Student: The target is the crossover junction endodeoxyribonuclease RuvC, from unclassified Spirochaetota.

Target sequence: MASNQKILGIDPGYDIVGWSILNDNFKVENYGVIKTSPGEEFDERLLSIHRGLNNIIEEFKPNCAAVEKVFFQKNVKTAIPVAKAVGVILLTLKLKGIVYTEYSPTEIKHSVTGYGRATKDQIYFMMKKLLKLDSIEGPDDAADALAIAICHQISGKNLSLK

Starting nanobody, numbered sequentially along its chain: QVQLVETGGGLVQAGGSLRLSCAASGSHFSTYVMGWFRQAPGKEREFVATISFTGINTYYADSVKGRFTISRDNGKNMVYLQMHSLKPEDTAIYYCAAGYNYNATSESYYDYWGQGTQVTVSS

In silico complex, binder last:
């Protein structure tokens, strides 16, 4: 029988981190976000991301992760906190023994829709069909994390067919 | 968006028990961390208990530890607060709340709130 793959999808961020848990055959187990408080110090906000991700891993016990690659923008003030948050996320995955794969936004769009330049609406439409869901609740970051997990599941099937 | 409605409040004698219920409307209830808060007259709203997405993790304020039990039923979109050994100091309006973060003991981490239910513990 096929292995029991349980994918943790992660849409990285500093203010908000999207996460998803996807089982075999595009079966959604859960999804949501980790939010940090603007009233906390920078390092406390990073600790919140670390603890939130630890708790998700302990509760759902994924065996692999898919993370969206972050590309830096010209605005250094917004890019640096996100880059540091990505470091915390990847460190947390390593500490928990979770093997991860990073995907570009283009790879994710192409996997879900067949088109690397798909709009968000096109991606979400295809996601709902693949996942057999009427709606995806919560902030867009949670939906993005589902798309990332879908991308990984599709990519794994393609590799096994080779 | 989730709408939360608390029930089960009332008047109870000290040493008694009461079970509060919180009904959540909508699908995807399992995506929320759920909590109970309370506010006594003239006081700040304070944390009581929190429960993780599947219910595997719970956390309690020291003042209620050992006397209160939070639980959830994701199949029925319900959260419960079982209260035992009630004291007059437990008199408050009890609020059900929903958020996204684990271990959220501060009300700033909860985005959705019920209207509250009154619990009065007579001596």

Tutor: All structures and binding outcomes here are computed predictions, not laboratory measurements.

Student: The first trial makes the substitutions F53N and I56K in the binder's CDR2. Phe53 rests against the target's Trp19, Glu59 and Phe60, with a backbone hydrogen bond to Glu59, which Ile56 also touches. Could the pair give a tighter predicted hold?

Tutor: Yes, the modelled hold is tighter, and this becomes the incumbent, the best design so far and the basis for further substitutions. Asn53 hydrogen-bonds to the target's Asn30 and still touches Phe60, while Lys56 lies against Glu59. The binder's Tyr100 and Tyr102 also gain backbone hydrogen bonds with the target's Val33. A polar partner for Asn30 and a positive charge near Glu59 may both help, but this trial cannot separate them.

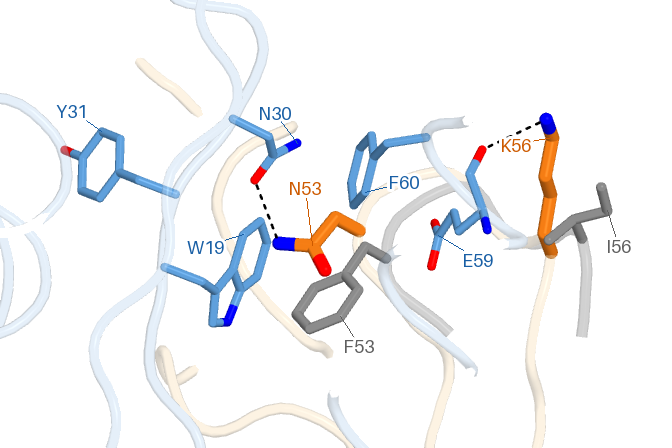
F53N and I56K, with old side chains gray, new ones orange and target residues blue, including Trp19, Asn30, Glu59 and Phe60. Dashes in these pictures mark polar contacts in a single prediction; the text goes by what most predictions agree on, which may be fewer bonds.

Student: In CDR3, Asn101 touches the target's Lys35 and hydrogen-bonds to its backbone. Following N101L, how does the binder compare with the incumbent?

Tutor: It is predicted to bind far worse, and cannot be placed reliably on the target. Leucine is close to asparagine in size, but its side chain cannot hydrogen-bond, so it probably removes an anchor on this strand.

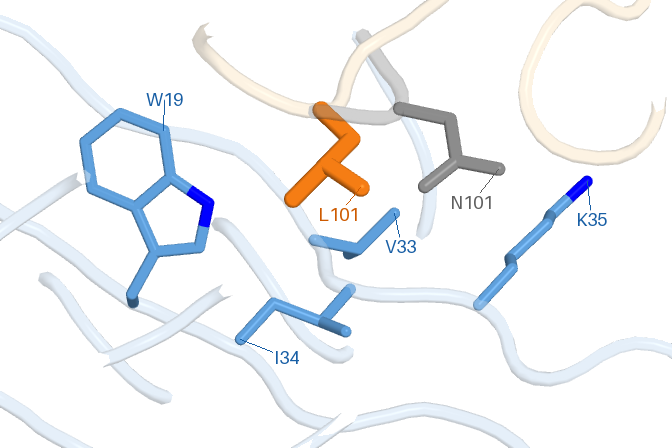
N101L, with the target's Trp19, Val33, Ile34 and Lys35.

Student: The binder's Tyr100 contacts the target's Tyr31, Gly138 and Pro139 and pairs with the Val33 backbone, while Asn103 grazes the target's Asn55. Does Y100M with N103Y give better predicted affinity?

Tutor: No, computed affinity is poorer. Met100 keeps the backbone pairing and touches the target's Tyr31, Glu137 and Gly138, while Tyr103 finds no lasting partner. A flexible chain may fit here less well than a flat ring, though either substitution could be responsible.

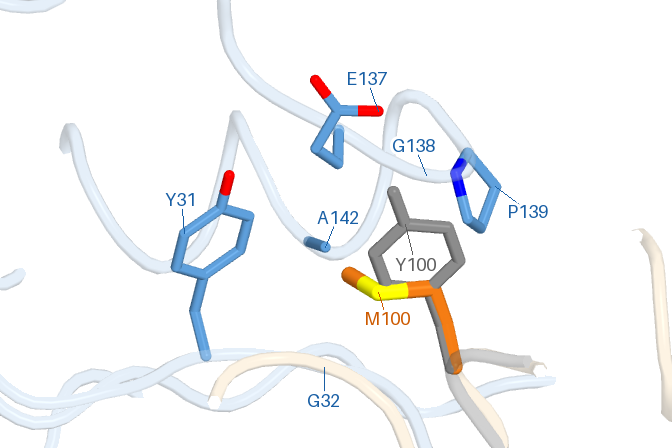
Y100M, with target residues including Tyr31, Glu137, Gly138 and Pro139.

Student: The binder's Thr54 hydrogen-bonds to the target's Glu59 through backbone and side chain and touches Phe60. Its Tyr109 leans on the target's Lys35. Can I order T54S with Y109L without worrying about losing binding?

Tutor: No, predicted binding drops sharply. The nanobody sits differently, with Ser54 hydrogen-bonding to the target's Glu137 and Leu109 against the target's Phe60. Threonine's methyl group may help seat CDR2, but neither substitution is tested alone.

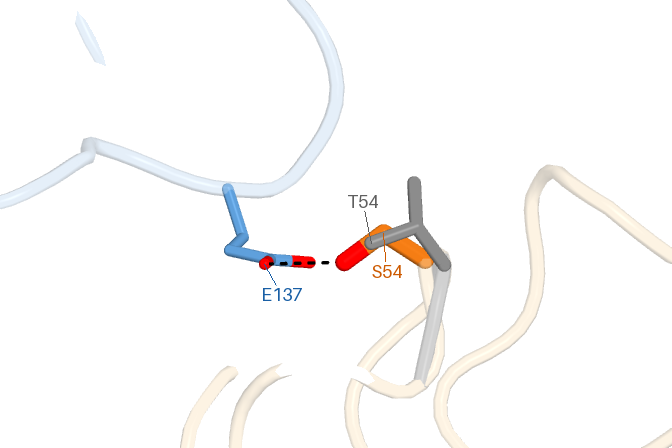
T54S near the target's Glu137, with the old binder laid onto the new pose.

Student: The binder's Asn101 and Tyr109 both contact the target's Lys35. Which better describes the variant with N101R and Y109F: a stronger predicted binder than the incumbent, or a weaker one?

Tutor: A much weaker one in the prediction, with no dependable placement. Arginine may disrupt the short hydrogen bond to the Lys35 backbone while bringing like charges together. The effect of removing the Tyr109 hydroxyl cannot be separated from that.

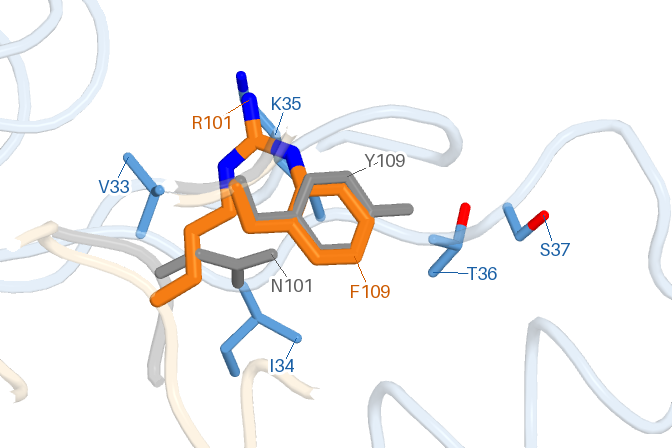
N101R and Y109F laid onto the earlier design's pose, beside the target's Val33 through Ser37.

Student: Next to Asn101 and its Lys35 contact, the binder's Tyr102 pairs with the target's Val33 backbone, touches Asn55, Ile56 and Glu59 on the target's helix, and hydrogen-bonds to Glu59. Could N101W with Y102T tighten the modelled hold?

Tutor: No, the predicted hold is far looser, and no convincing complex emerges. Tryptophan may crowd the strand, and threonine is probably too short to reach the helix. Either could account for the loss.

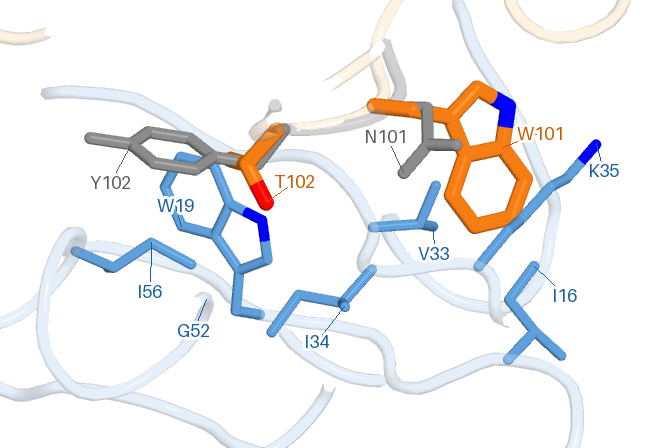
N101W and Y102T laid onto the earlier design's pose, with target residues including Val33, Lys35 and Ile56.

Student: Y109S replaces the binder's ring lying against the target's Lys35. How does this variant compare with the incumbent?

Tutor: It is predicted to bind better and becomes the incumbent, carrying F53N, I56K and Y109S. Ser109 makes no consistent target contact, so the contacts do not explain the gain. Perhaps a smaller residue lets CDR3 settle more comfortably.

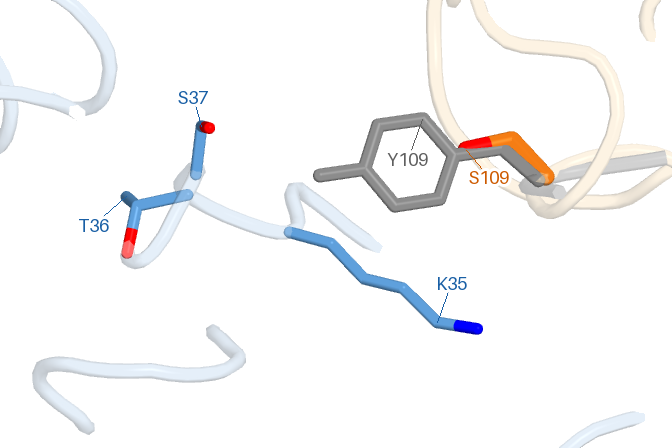
Y109S, with the target's Lys35, Thr36 and Ser37.

Student: The binder's Asn57 only brushes the target's Asn55 and Glu59. Does N57A give better computed affinity than the incumbent has?

Tutor: No, predicted affinity is poorer. Ala57 has no regular contact with the target. So little contact is lost that the cause is unclear, although asparagine might help shape CDR2.

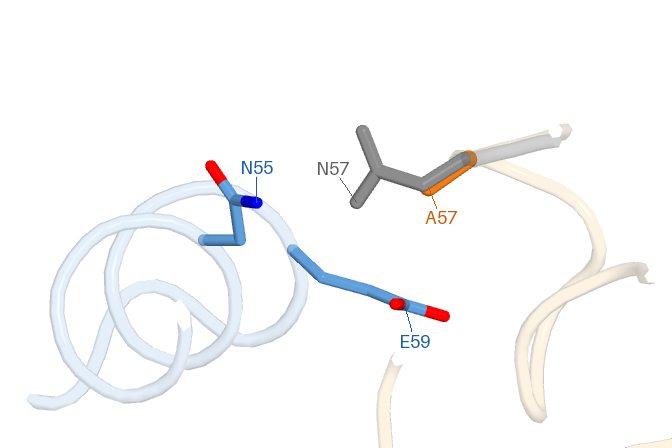
N57A, with the target's Asn55 and Glu59.

Student: The binder's Asn53 hydrogen-bonds to the target's Asn30 and touches Phe60, while its Tyr100 lies against the target's Tyr31 and the loop from Glu137 to Pro139. Can I order N53Q with Y100M and expect to keep binding?

Tutor: No, binding is expected to drop. Gln53 touches the target's Trp19 and Asn30 without the hydrogen bond, perhaps because its amide reaches too far. Met100 keeps its backbone pairing but again lacks the Pro139 contact. Both methionine variants fare worse, yet each has a second substitution that could be to blame.

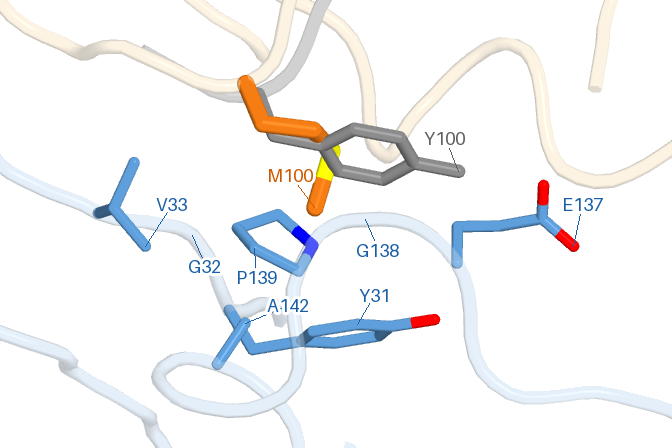
Y100M, with target residues including Tyr31, Val33, Glu137 and Pro139.

Student: With Ser109 in place, the binder's Asn101 touches the target's Val33 and Lys35 and still bonds to the Lys35 backbone. Is N101L predicted to make a stronger or a weaker binder in this setting?

Tutor: A far weaker one is predicted, again without a trustworthy pose. The apparent need for this amide holds whether binder position 109 is tyrosine or serine.

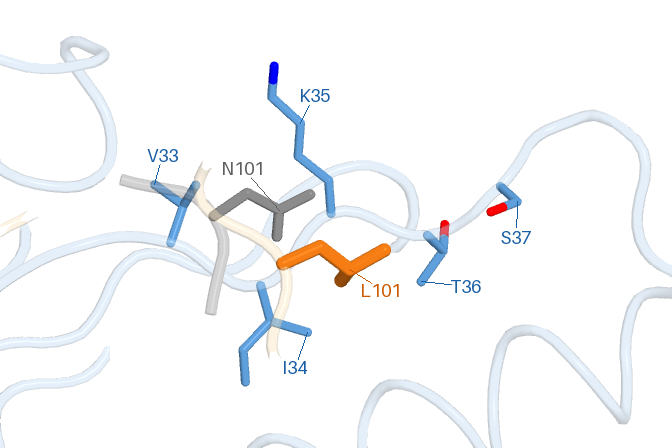
N101L, beside the target's Val33 through Ser37.

Student: Could N101Y, replacing that same asparagine against the target's Val33 and Lys35, give a tighter predicted hold?

Tutor: No, the computed hold is much looser, and the binder's placement is uncertain. Tyrosine can hydrogen-bond, but its hydroxyl sits much farther out than asparagine's amide. The site seems to need a polar group at short reach.

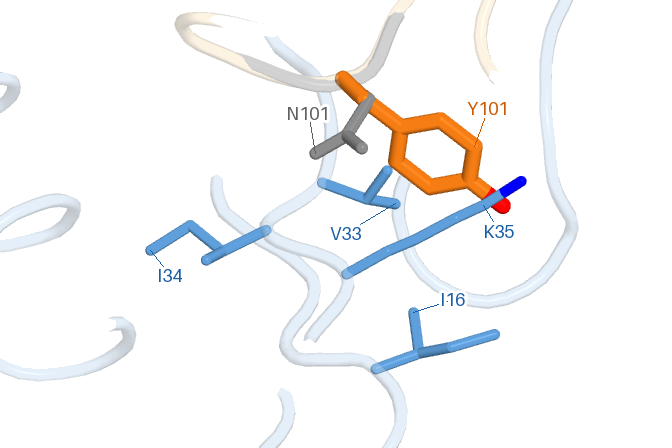
N101Y laid onto the earlier design's pose, with the target's Ile16, Val33, Ile34 and Lys35.

Student: The binder's Lys56 touches the target's Glu59 and sits near the like charge of Lys61, while its Tyr102 spans the target's Val33 strand and Glu59 helix. Following K56G and Y102G, how does the binder compare?

Tutor: It binds far worse in the prediction, with no reliable arrangement to inspect. Any relief of charge repulsion is probably outweighed by lost packing and floppier loops, though each glycine's share is unknown.

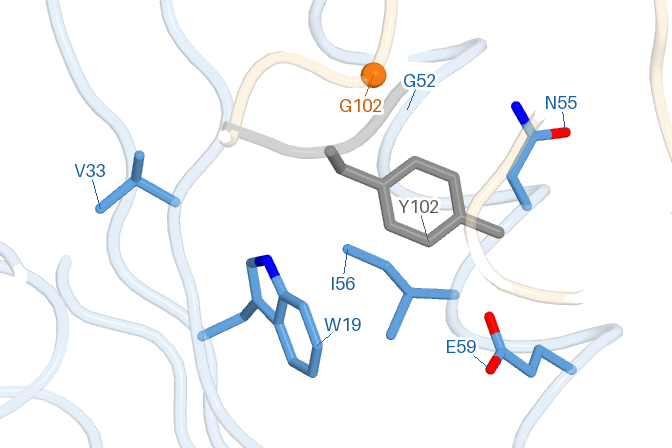
Y102G, with target residues including Val33, Asn55, Ile56 and Glu59.

Student: N53F restores the binder's original residue where Asn53 meets the target's Asn30 and Phe60. Does it give better predicted affinity?

Tutor: No, modelled affinity is far poorer. Phe53 returns to the target's Trp19, Glu59 and Phe60, and the binder's Asp111 regains a salt bridge to the target's Lys35 that the starting design has. The hydrogen bond from position 53 to Asn30 disappears, however. This reversal isolates the value of Asn53, and suggests that its polar fit matters more than aromatic packing.

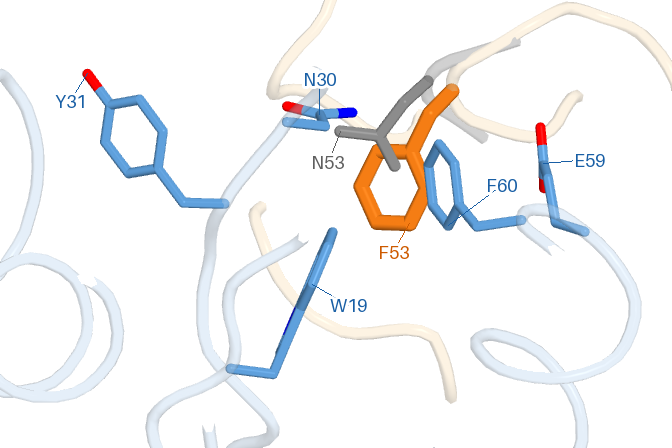
N53F, with the target's Trp19, Asn30, Tyr31, Glu59 and Phe60.

Student: The binder's Thr54 hydrogen-bonds to the target's Glu59 and rests against Phe60. Can I order T54Y without worrying about losing binding?

Tutor: Yes, predicted binding holds about steady, though the incumbent keeps Thr54. Tyr54 retains the packing and the backbone bond to Glu59, while its side chain bonds to the target's Glu29 instead. The binder's Gly55 and Lys56 add backbone bonds to Glu59. These gains may simply offset the loss of threonine's side-chain bond.

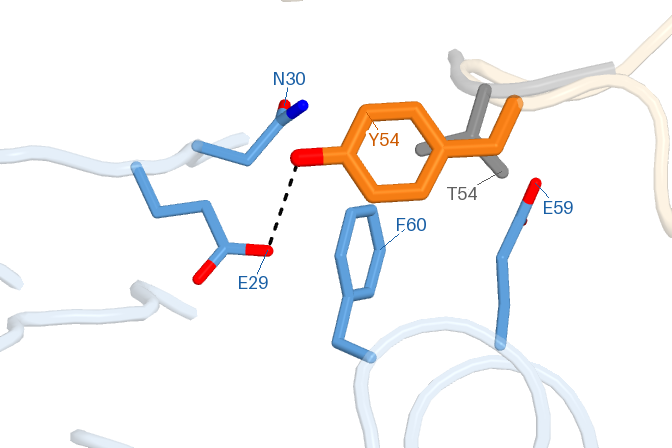
T54Y, with the target's Glu29, Asn30, Glu59 and Phe60.

Student: The binder's Ser52 hydrogen-bonds to the target's Glu59, which its Gly55 only skims. Do S52G and G55S make a stronger or a weaker predicted binder?

Tutor: A much weaker one, as modelled. Neither new residue keeps a stable target contact. The binder's Asn57 gains a bond to Glu59, but Thr54 loses its packing against the target's Phe60, and Lys56 against Glu59. Removing the Ser52 hydroxyl may loosen the loop, or its turn may need glycine at position 55.

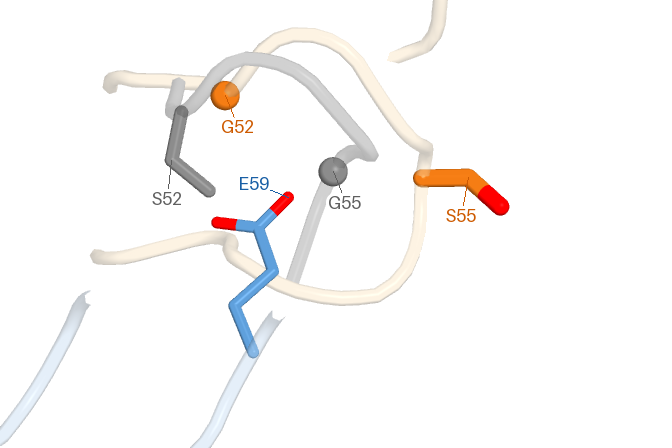
S52G and G55S, with the target's Glu59.

Student: In CDR1, His28 makes only glancing contact with the target's Leu133. Could H28V tighten the predicted hold?

Tutor: No, the computed hold stays similar, and the incumbent is unchanged. Val28 has no persistent partner on the target, which suggests that histidine contributes little here.

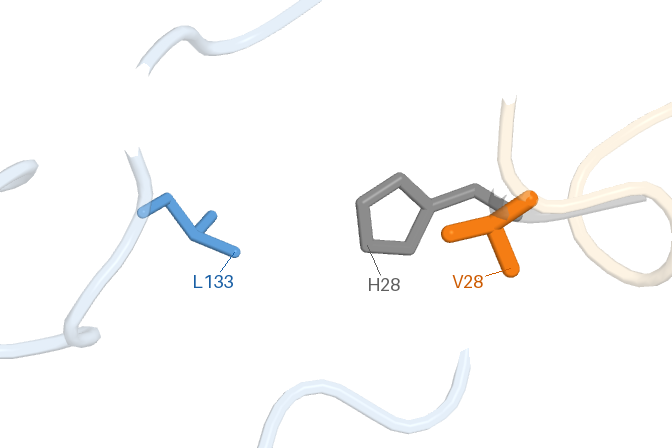
H28V, with the target's Leu133.

Student: H28W replaces that histidine near the target's Leu133, and N53I replaces the asparagine against the target's Asn30 and Phe60. With both, how does the binder compare with the incumbent?

Tutor: It is predicted to bind far worse. Trp28 lies against the target's Tyr31 and Glu137 through Pro139, while the binder's Tyr100 loses contact with Tyr31. Ile53 touches the target's Trp19 and has no bond to Asn30. Losing that bond fits the other replacements of Asn53, although tryptophan may also compete with Tyr100 for space.

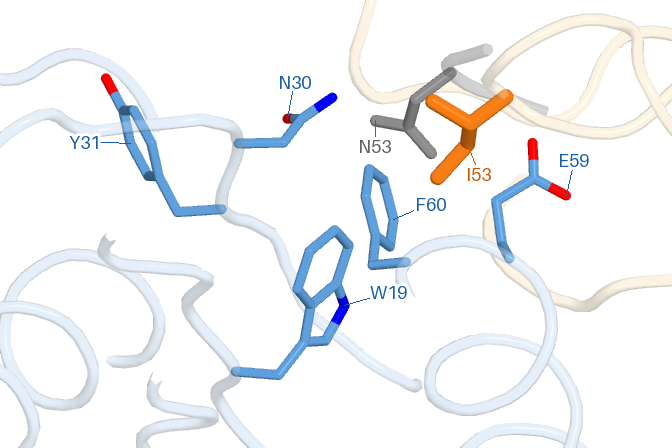
N53I, with target residues including Trp19, Asn30 and Phe60.

Student: The binder's Tyr100 contacts the target's Tyr31, Glu137, Gly138 and Pro139, and pairs with the Val33 backbone. Does Y100H give better predicted affinity?

Tutor: No, computed affinity is about equal, so Tyr100 stays. His100 keeps the backbone pairing and the Glu137 and Gly138 contacts, but loses Tyr31 and Pro139. The binder's His28 gains contacts with the target's Ser135 and Glu137, and its Thr31 with the target's Tyr31. Since histidine also gives up Pro139, that loss alone is unlikely to explain the methionine variants. A flat ring may be what suits this spot.

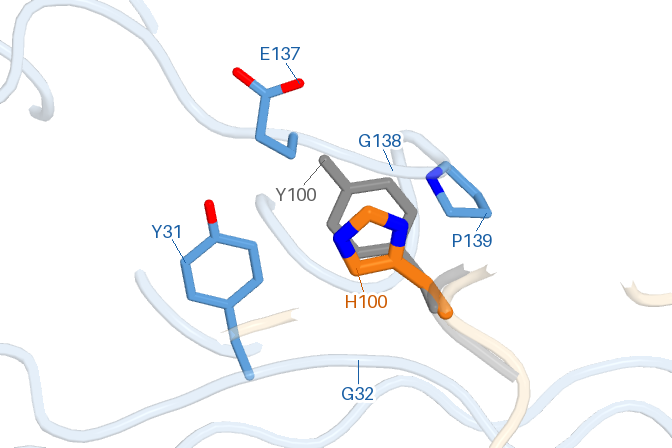
Y100H, with target residues including Tyr31, Glu137, Gly138 and Pro139.

Student: Which design comes out best overall?

Tutor: The one carrying F53N, I56K and Y109S. It is predicted to bind far better than the starting nanobody, with a confidently modelled interface.

Final sequence: QVQLVETGGGLVQAGGSLRLSCAASGSHFSTYVMGWFRQAPGKEREFVATISNTGKNTYYADSVKGRFTISRDNGKNMVYLQMHSLKPEDTAIYYCAAGYNYNATSESSYDYWGQGTQVTVSS

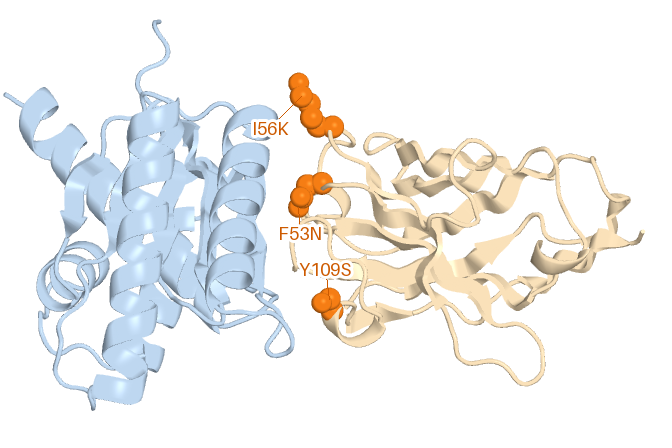
The whole final complex, with the target pale blue, the binder pale orange and the side chains changed by F53N, I56K and Y109S as orange spheres.

Student: What does this target want from a binder?

Tutor: The predictions favor a CDR3 that runs along the target's strand from Val33 to Lys35. Binder positions 100 and 102 pair with its backbone, and Asn101 supplies a short polar side chain between them. Tyrosine or histidine serves at 100. Tyr102 reaches the neighboring helix and seems worth keeping, although it is never changed alone.

In CDR2, they favor Asn53 facing the target's Asn30, with hydrogen bonds from binder positions 52 and 54 to the target's Glu59. Position 54 accepts threonine or tyrosine, and asparagine is preferred to alanine at 57. Ser52, Gly55 and Lys56 are reasonable to retain, though their support comes from paired substitutions. At the binder's edges, serine is favored over tyrosine at 109, and position 28 tolerates valine.

The predictions argue against hydrophobic residues at binder position 53, greasy or bulky replacements for Asn101, and cutting contact side chains down to glycine. Above all, they favor preserving well-placed hydrogen bonds over trading them for more packing.